# Nanobody variants against Clostridium botulinum 3-dehydroquinate dehydratase

Target, 3-dehydroquinate dehydratase from Clostridium botulinum: MNNILVINGPNLNLLGKREPDIYGNITLENINQKIKLHFKNEDLKIDFFQSNEEGKIIDKIIESEKKYNAIVINPAAYSHYSIAILDAMRSINIPVVEVHLSNIYKREEYRKKSVTAEASLGVISGFGYYGYIMAIEFILNNLVRENNIVVH

Starting nanobody, numbered sequentially along the chain: QVQLQESGGGLVQPGGSLRLSCAASGFISGNDILYWVRQAPEKGLEWVSTIFLKRNIIYYKDSVKGRFTVSRDNAKNTLYLQMNSLKPEDAAQYYCAKDQVVDDTIVIDIGNIGYRGQGTQVTVSS

Predicted complex (target, then binder):
């Protein structure tokens, strides 16, 4: 059994509810349902967490090391400047894959970089909600299945 | 190190079919992630399909699911995109791409494709 934590940062709880030009038309709840359904026949447990608070995200990252095999994180705006989340990601020994829903790229200079990507095993950007599914598949493809497959 | 070359584009009528090829020179690892993107006039790059080679798992954007099929020929080191039931909105320059490594991080970014060819044009006209 592989245990994966999906962390969503600030304002992702507004997806599909406000400002569709920015947040799109699909809710975070819909995304989480699509992720669960996609992997329902896998030997896989997926938990979800969302917070607008940097400190709660940090605490969740740190506590996850003993409970989970990997993290999928969409840090939202914190990806561009949070050294604190970067340091939390560096402090754990499980892999972290970073996801960005849209190509939120080049509206401002400070949005061009992901600071947290420096501690990520992989970054998947611009695939919409499929980015979460692909991040989990990336984990299964490269890390967790090889370590947990006993037979054949 | 890896070079990708797309081919197989052309002019087709609505409802027609094309098969695009992505020939790779250099090493393609079993752990590699390959994907198809397209760019219509005055639009940004749009994701079409992704293949995770190790598990042979293929994902499609919803708008092409059921019409497009990814396959590969390992002997020729070539990835294919079979496009059926083509629509005017499928007209675009098509690129194949591979994941890239940036500072030890594996990156798949629609906005910044590292390894791709020059693309191949698909035109759908009545």
């Amino acid at each position: 059994m592989n245990n994966i934590l999906v962390i969503n940062g600030p304002n992702l709880n507004l997806l599909g509810k406000r400002e569709p030009d920015i947040y799109g038309n699909i809710t975070l709840e819909n995304i989480n349902q699509k992720i669960k359904l996609h992997f329902k026949n896998e030997d896989l447990k997926i938990d979800f967490f969302q917070s607008n608070e940097e400190g709660k995200i940090i605490d969740k990252i740190i506590e996850s090391e003993k409970k989970y095999n990997a993290i999928v994180i969409n840090p939202a705006a914190y990806s561009h400047y949070s050294i604190a989340i970067l340091d939390a990601m560096r402090s754990i020994n499980i892999p972290v894959v970073e996801v960005h829903l849209s190509n939120i790229y080049k509206r401002e200079e400070y949005r061009k970089k992901s600071v947290t990507a420096e501690a990520s095993l992989g970054v998947i950007s611009g695939f919409g909600y499929y980015g979460y599914i692909m991040a989990i598949e990336f984990i299964l493809n490269n890390l967790v299945r090889e370590n947990n497959i006993v037979v054949h | 190190q890896v070079q990708l070359q797309e081919s197989g584009g052309g002019l087709v009528q609505p409802g027609g079919s094309l098969r695009l090829s992505c020939a790779a020179s250099g090493f393609i690892s079993g752990n590699d992630i390959l994907y198809w993107v397209r760019q219509a006039p005055e639009k940004g790059l749009e994701w079409v399909s992704t293949i995770f080679l190790k598990r042979n798992i293929i994902y499609y954007k919803d708008s092409v699911k059921g019409r497009f099929t990814v396959s590969r020929d390992n002997a020729k080191n070539t990835l294919y995109l079979q496009m059926n039931s083509l629509k005017p909105e499928d007209a675009a320059q098509y690129y194949c791409a591979k994941d890239q490594v940036v500072d030890d991080t594996i990156v798949i970014d629609i906005g910044n494709i590292g390894y791709r060819g020059q693309g191949t044009q698909v035109t759908v006209s009545s």

Every structure and binding outcome here is computed, not measured.

## Trial 1: F52W

F52W is predicted to weaken binding sharply. In the starting design, the first baseline, F52 of CDR2 rests against target M134, E137, F138 and N141. With tryptophan, the model finds no reliable placement for the nanobody, suggesting that the larger ring does not fit against this helix.

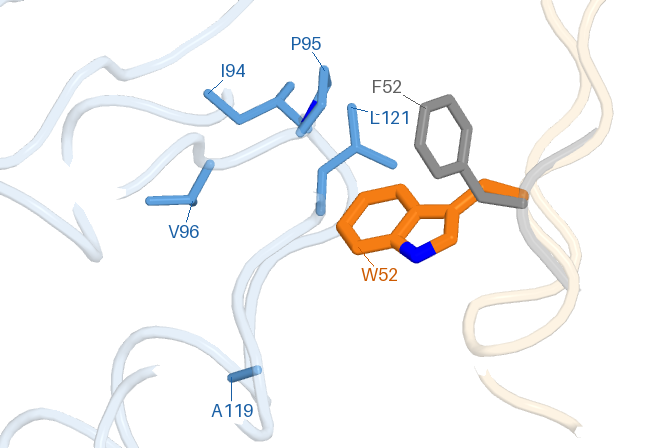
F52W with the old binder laid onto the new pose, showing the old side chain in gray, the new in orange and target I94, P95, V96, A119 and L121 in blue. The close-ups each come from a single predicted structure, whose polar contacts are dashed; the text follows the consensus of the predictions, so the two can differ.

## Trial 2: K54S

With K54S, computed binding goes down slightly. The CDR2 lysine lies against target N141 and hydrogen-bonds to its backbone. Serine still hydrogen-bonds to N141, but neither it nor binder R55 packs there. New contacts from binder N31 to target N141, R145 and I149 apparently fall short of compensating.

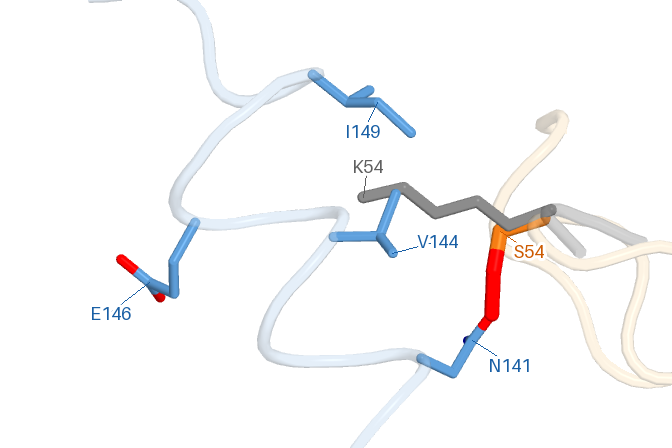
K54S beside target N141, V144, E146 and I149.

## Trial 3: I106M

I106M underperforms badly in silico. I106 in CDR3 pairs its backbone with target L121 and V123 while touching target F138. Methionine leaves the docking uncertain, perhaps because a flexible, unbranched side chain supports this strand-like pairing less well than a β-branched one.

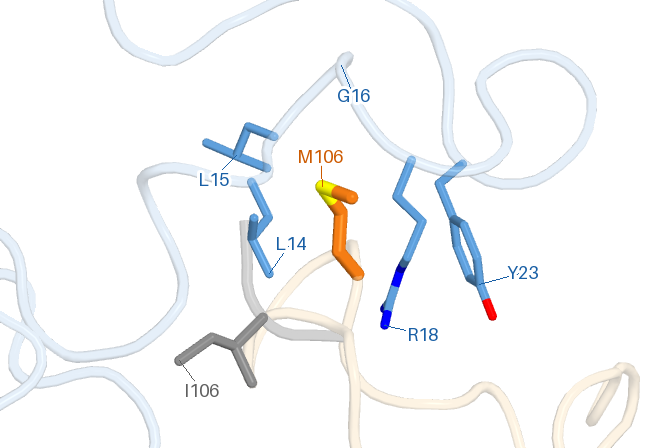
I106M, overlaid in the new pose, with target L14, R18 and Y23.

## Trial 4: V107I

V107I makes the nanobody slightly less likely to bind, by the model. Either side chain at this CDR3 position only grazes target V123. The cost may be indirect, since binder F52, K54 and R55 all lose their packing against target N141.

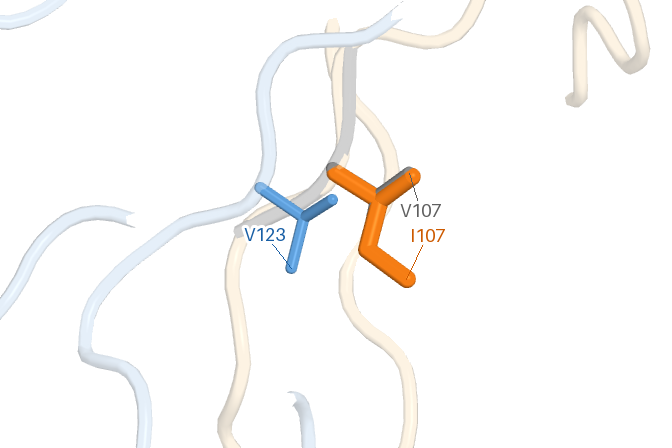
V107I next to target V123.

## Trial 5: I110V

I110V is predicted to strengthen binding and enters the baseline. Valine preserves this CDR3 position's backbone hydrogen bond with target S125 and its packing against target G126 and F127. Elsewhere, binder K65 gains a hydrogen bond to target Y130, and binder R55 stops packing against target N141. The smaller β-branched residue may sit more comfortably, though its own contacts show no difference.

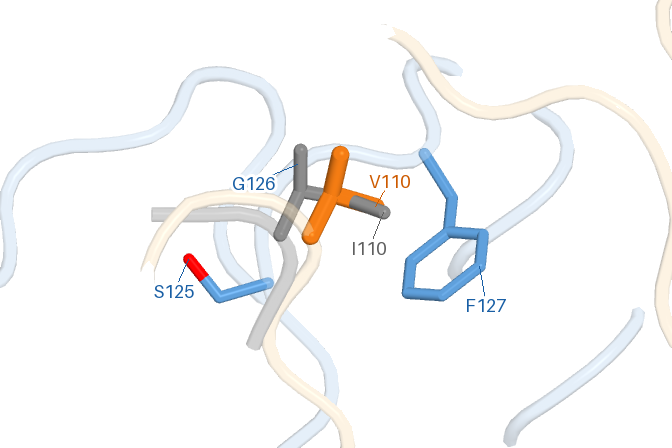
I110V with target S125, G126 and F127.

## Trial 6: G114Y

Computed binding drops steeply with G114Y. This CDR3 glycine has no lasting contact with the target, yet the tyrosine variant cannot be docked with confidence. The loop may need glycine's backbone freedom or lack room for a ring.

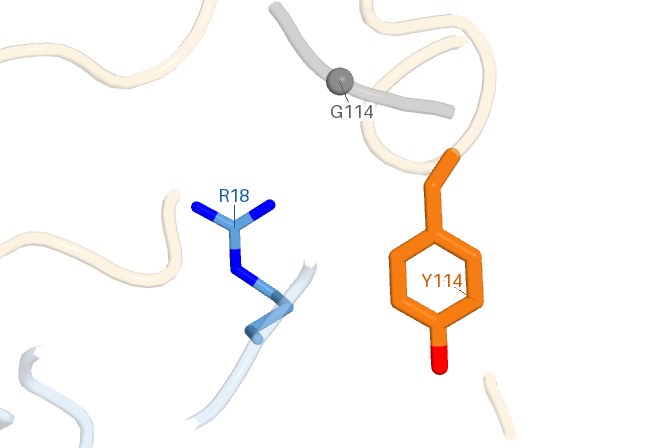
G114Y, overlaid in the new pose, with target R18.

## Trial 7: L34M/Q100L/D104G

L34M/Q100L/D104G outperforms the baseline in silico, and all three replacements carry forward. Before and after, positions 34 in CDR1 and 100 in CDR3 make no persistent target contact, while 104 in CDR3 only brushes target L121. Binder Y59 gains packing against target Y130. An effect on loop shape is possible, but the contacts explain little and no single replacement can take the credit.

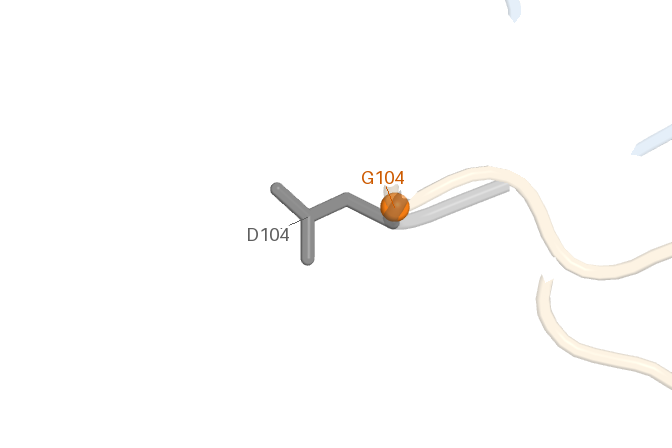
D104G, with no target residue near enough to draw.

## Trial 8: I108Y

By the model, I108Y is far less likely to bind. I108 sits in the middle of the paired CDR3 segment, hydrogen-bonding backbone to backbone with target V123 and S125 and leaning on target F127. Tyrosine yields no dependable complex, plausibly because its bulk keeps the two backbones apart.

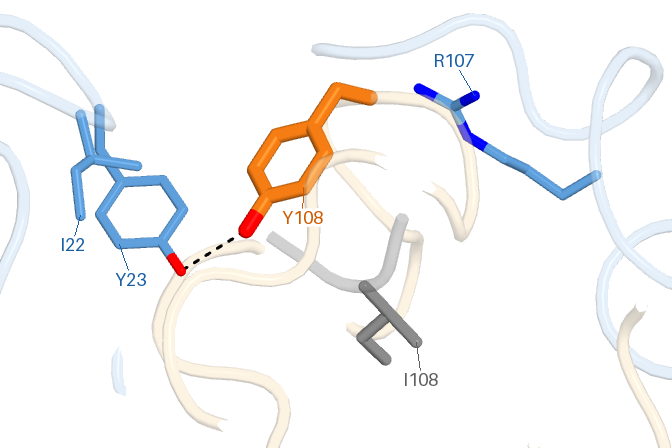
I108Y, overlaid in the new pose, with target I22, Y23 and R107.

## Trial 9: I108V

I108V lowers computed binding. Valine keeps the backbone bonds and the contact with target F127, but binder I33, Y59 and D62 lose packing against target F138, E137 and Y130, respectively. A new salt bridge from binder D103 to target K113 does not make up the difference. Isoleucine's extra carbon may help seat the wider interface.

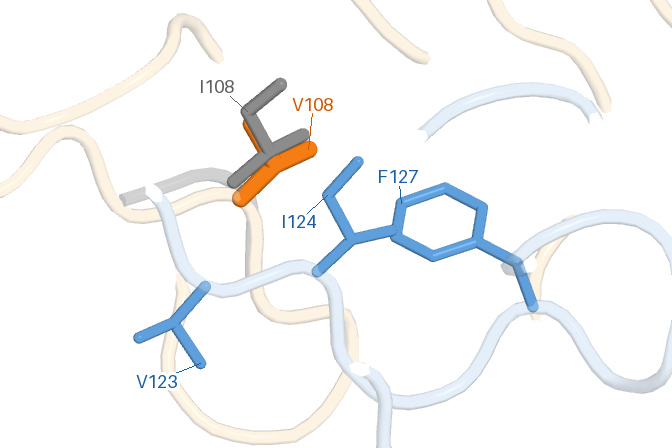
I108V among target V123, I124 and F127.

## Trial 10: I106V

Computed binding goes up with I106V, which joins the baseline. Like isoleucine, valine pairs with the backbone of target L121 and V123 and touches target F138, so the contacts do not explain the gain. Taken with I106M, it suggests a tight site suited to a compact β-branched residue.

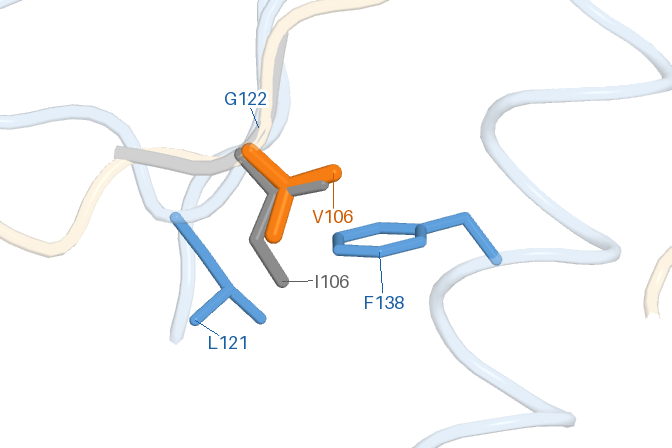
I106V beside target L121, G122 and F138.

## Trial 11: T50W/R55S/G104V

T50W/R55S/G104V is predicted to weaken binding greatly. In the baseline's CDR2, T50 meets target M134 and R55 forms salt bridges with target E42 and E137, while G104 in CDR3 hardly reaches target L121. The variant has no trustworthy placement. Crowding at 50, lost charge pairing at 55 or a stiffer loop at 104 could each contribute.

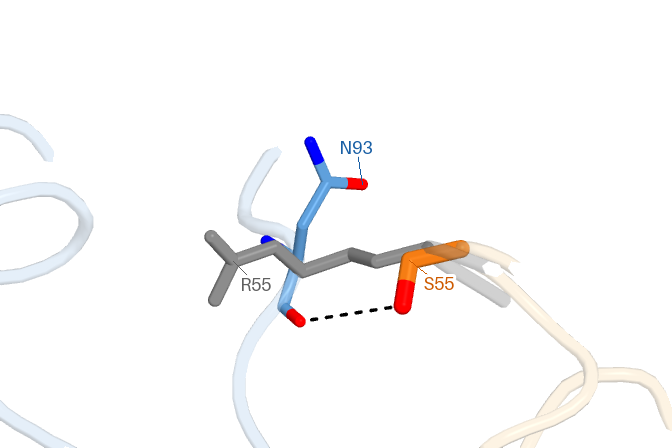
R55S, overlaid in the new pose, with target N93.

## Trial 12: I57Y

I57Y underperforms by a wide margin in silico. Both residues at this CDR2 position lie against target E137. With tyrosine, however, binder Y59 loses packing against target Y130 and M134, and binder K54 loses its hydrogen bond to the target N141 backbone. The ring may unsettle its neighbours, at a cost that new hydrogen bonds from binder N31 to target N141 and R145 do not repay.

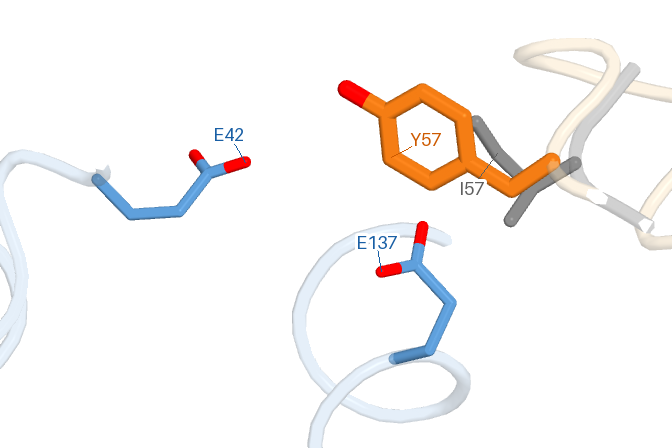
I57Y near target E42 and E137.

## Trial 13: I108L/V110P/N112D

With I108L/V110P/N112D, the model rates binding as much less likely. Baseline I108 and V110 pair with the target strand at V123 and S125, and binder N112 touches target Y105. The variant gives no convincing complex. Proline lacks the amide hydrogen used in strand pairing, leucine gives up β-branching and aspartate adds a charge, but their effects cannot be separated here.

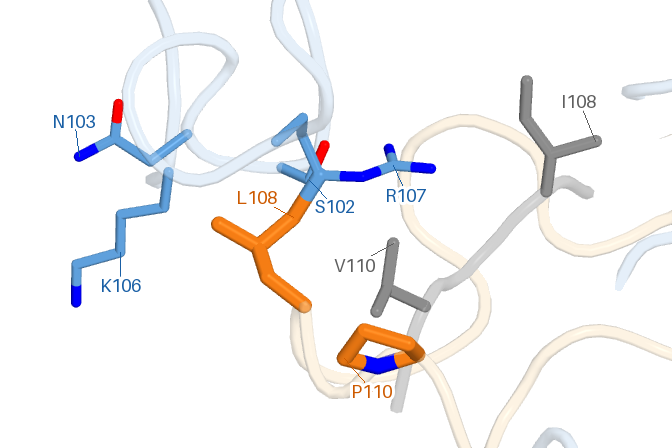
I108L and V110P, overlaid in the new pose, with target S102, N103, K106 and R107.

## Trial 14: V106L

V106L sends computed binding far down. Leucine retains the backbone bond to target V123 but loses the one to L121, along with the F138 contact. The nanobody shifts, and its I33, Y35 and W47 come away from target F138, F127 and Y130, respectively. Since the equally large isoleucine is tolerated here, branching position probably matters more than size.

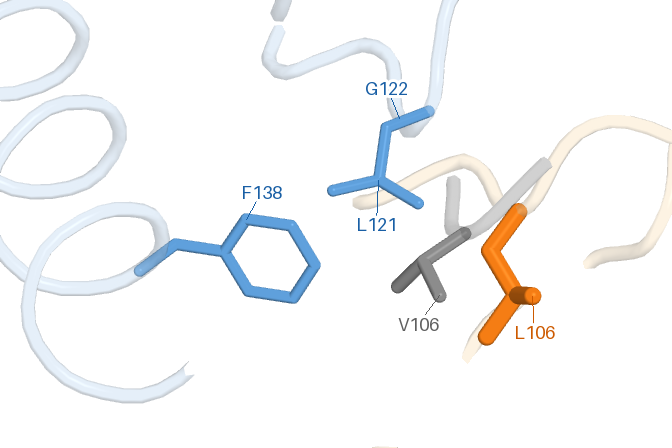
V106L with target L121, G122 and F138.

## Trial 15: K54H/R55N/I108D

K54H/R55N/I108D heavily underperforms the baseline in silico. Beforehand, binder K54 hydrogen-bonds to target N141, R55 pairs with target E42 and E137, and I108 nestles against target I124 and F127. Afterwards, the model cannot settle on a binding mode. A carboxylate on a hydrophobic patch and the loss of salt bridges are both plausible causes, though no replacement is isolated.

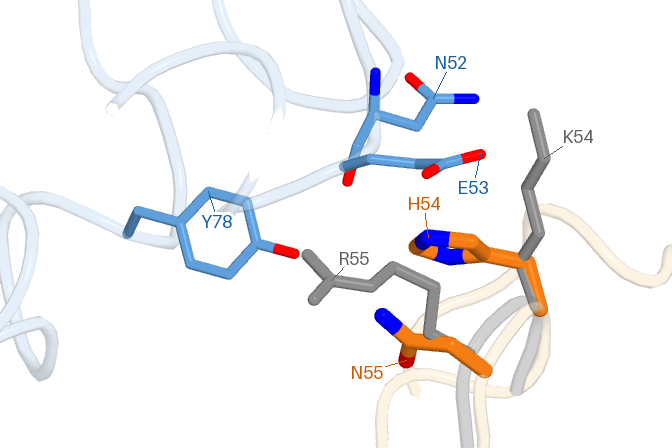
K54H and R55N, overlaid in the new pose, with target N52, E53 and Y78.

## Trial 16: V110M

V110M is predicted to weaken binding, so valine stays. Methionine maintains the contacts with target S125, G126 and F127. Farther away, binder K54 trades its hydrogen bond to target N141 for a salt bridge with target E146, binder R55 loses its bridge to target E42, and binder Y59 leaves target Y130. The longer side chain may nudge the whole nanobody.

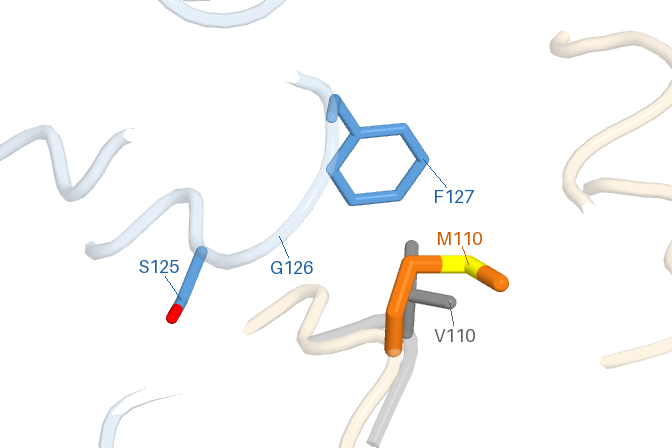
V110M beside target S125, G126 and F127.

## The final design

The best design is the baseline set in trial 10, carrying L34M/Q100L/D104G/I106V/I110V. It far outperforms the start in silico, and its interface is predicted with confidence.

Final sequence: QVQLQESGGGLVQPGGSLRLSCAASGFISGNDIMYWVRQAPEKGLEWVSTIFLKRNIIYYKDSVKGRFTVSRDNAKNTLYLQMNSLKPEDAAQYYCAKDLVVDGTVVIDVGNIGYRGQGTQVTVSS

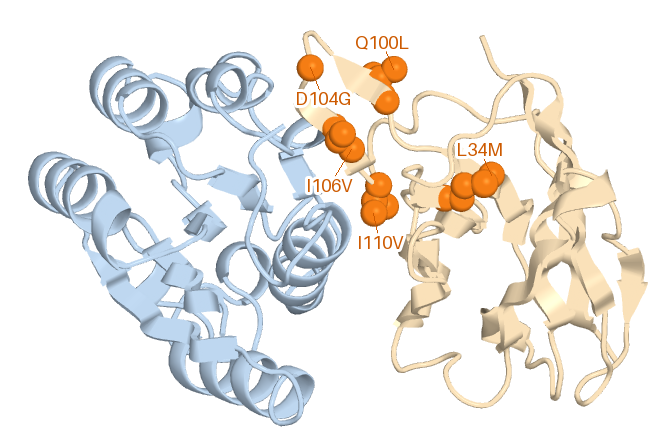
The final complex, with the target pale blue, the binder pale orange and side chains that differ from the start as orange spheres.

## What this target wants from a binder

The predictions favor a CDR3 that pairs its backbone with target L121, V123 and S125 through hydrophobic, β-branched residues. Among those tried, valine does best at binder 106 and 110, and isoleucine at 108, against target I124 and F127.

They also favor keeping the CDR2 surface that covers the target helix around M134 and E137. Binder T50, F52 and I57 supply packing, K54 hydrogen-bonds to target N141, R55 offers a positive charge to target E42 and E137, and Y59 hydrogen-bonds to target H38 and E137. Framework W47 and D62 both meet target Y130. Of these binder positions, only 52, 54 and 57 are tested individually.

The model disfavors larger aromatics at binder 52, 57, 108 and 114, methionine at 106 or 110, and leucine at 106. Proline or aspartate in the paired segment and removal of R55 also look risky, although that evidence comes only from combined replacements.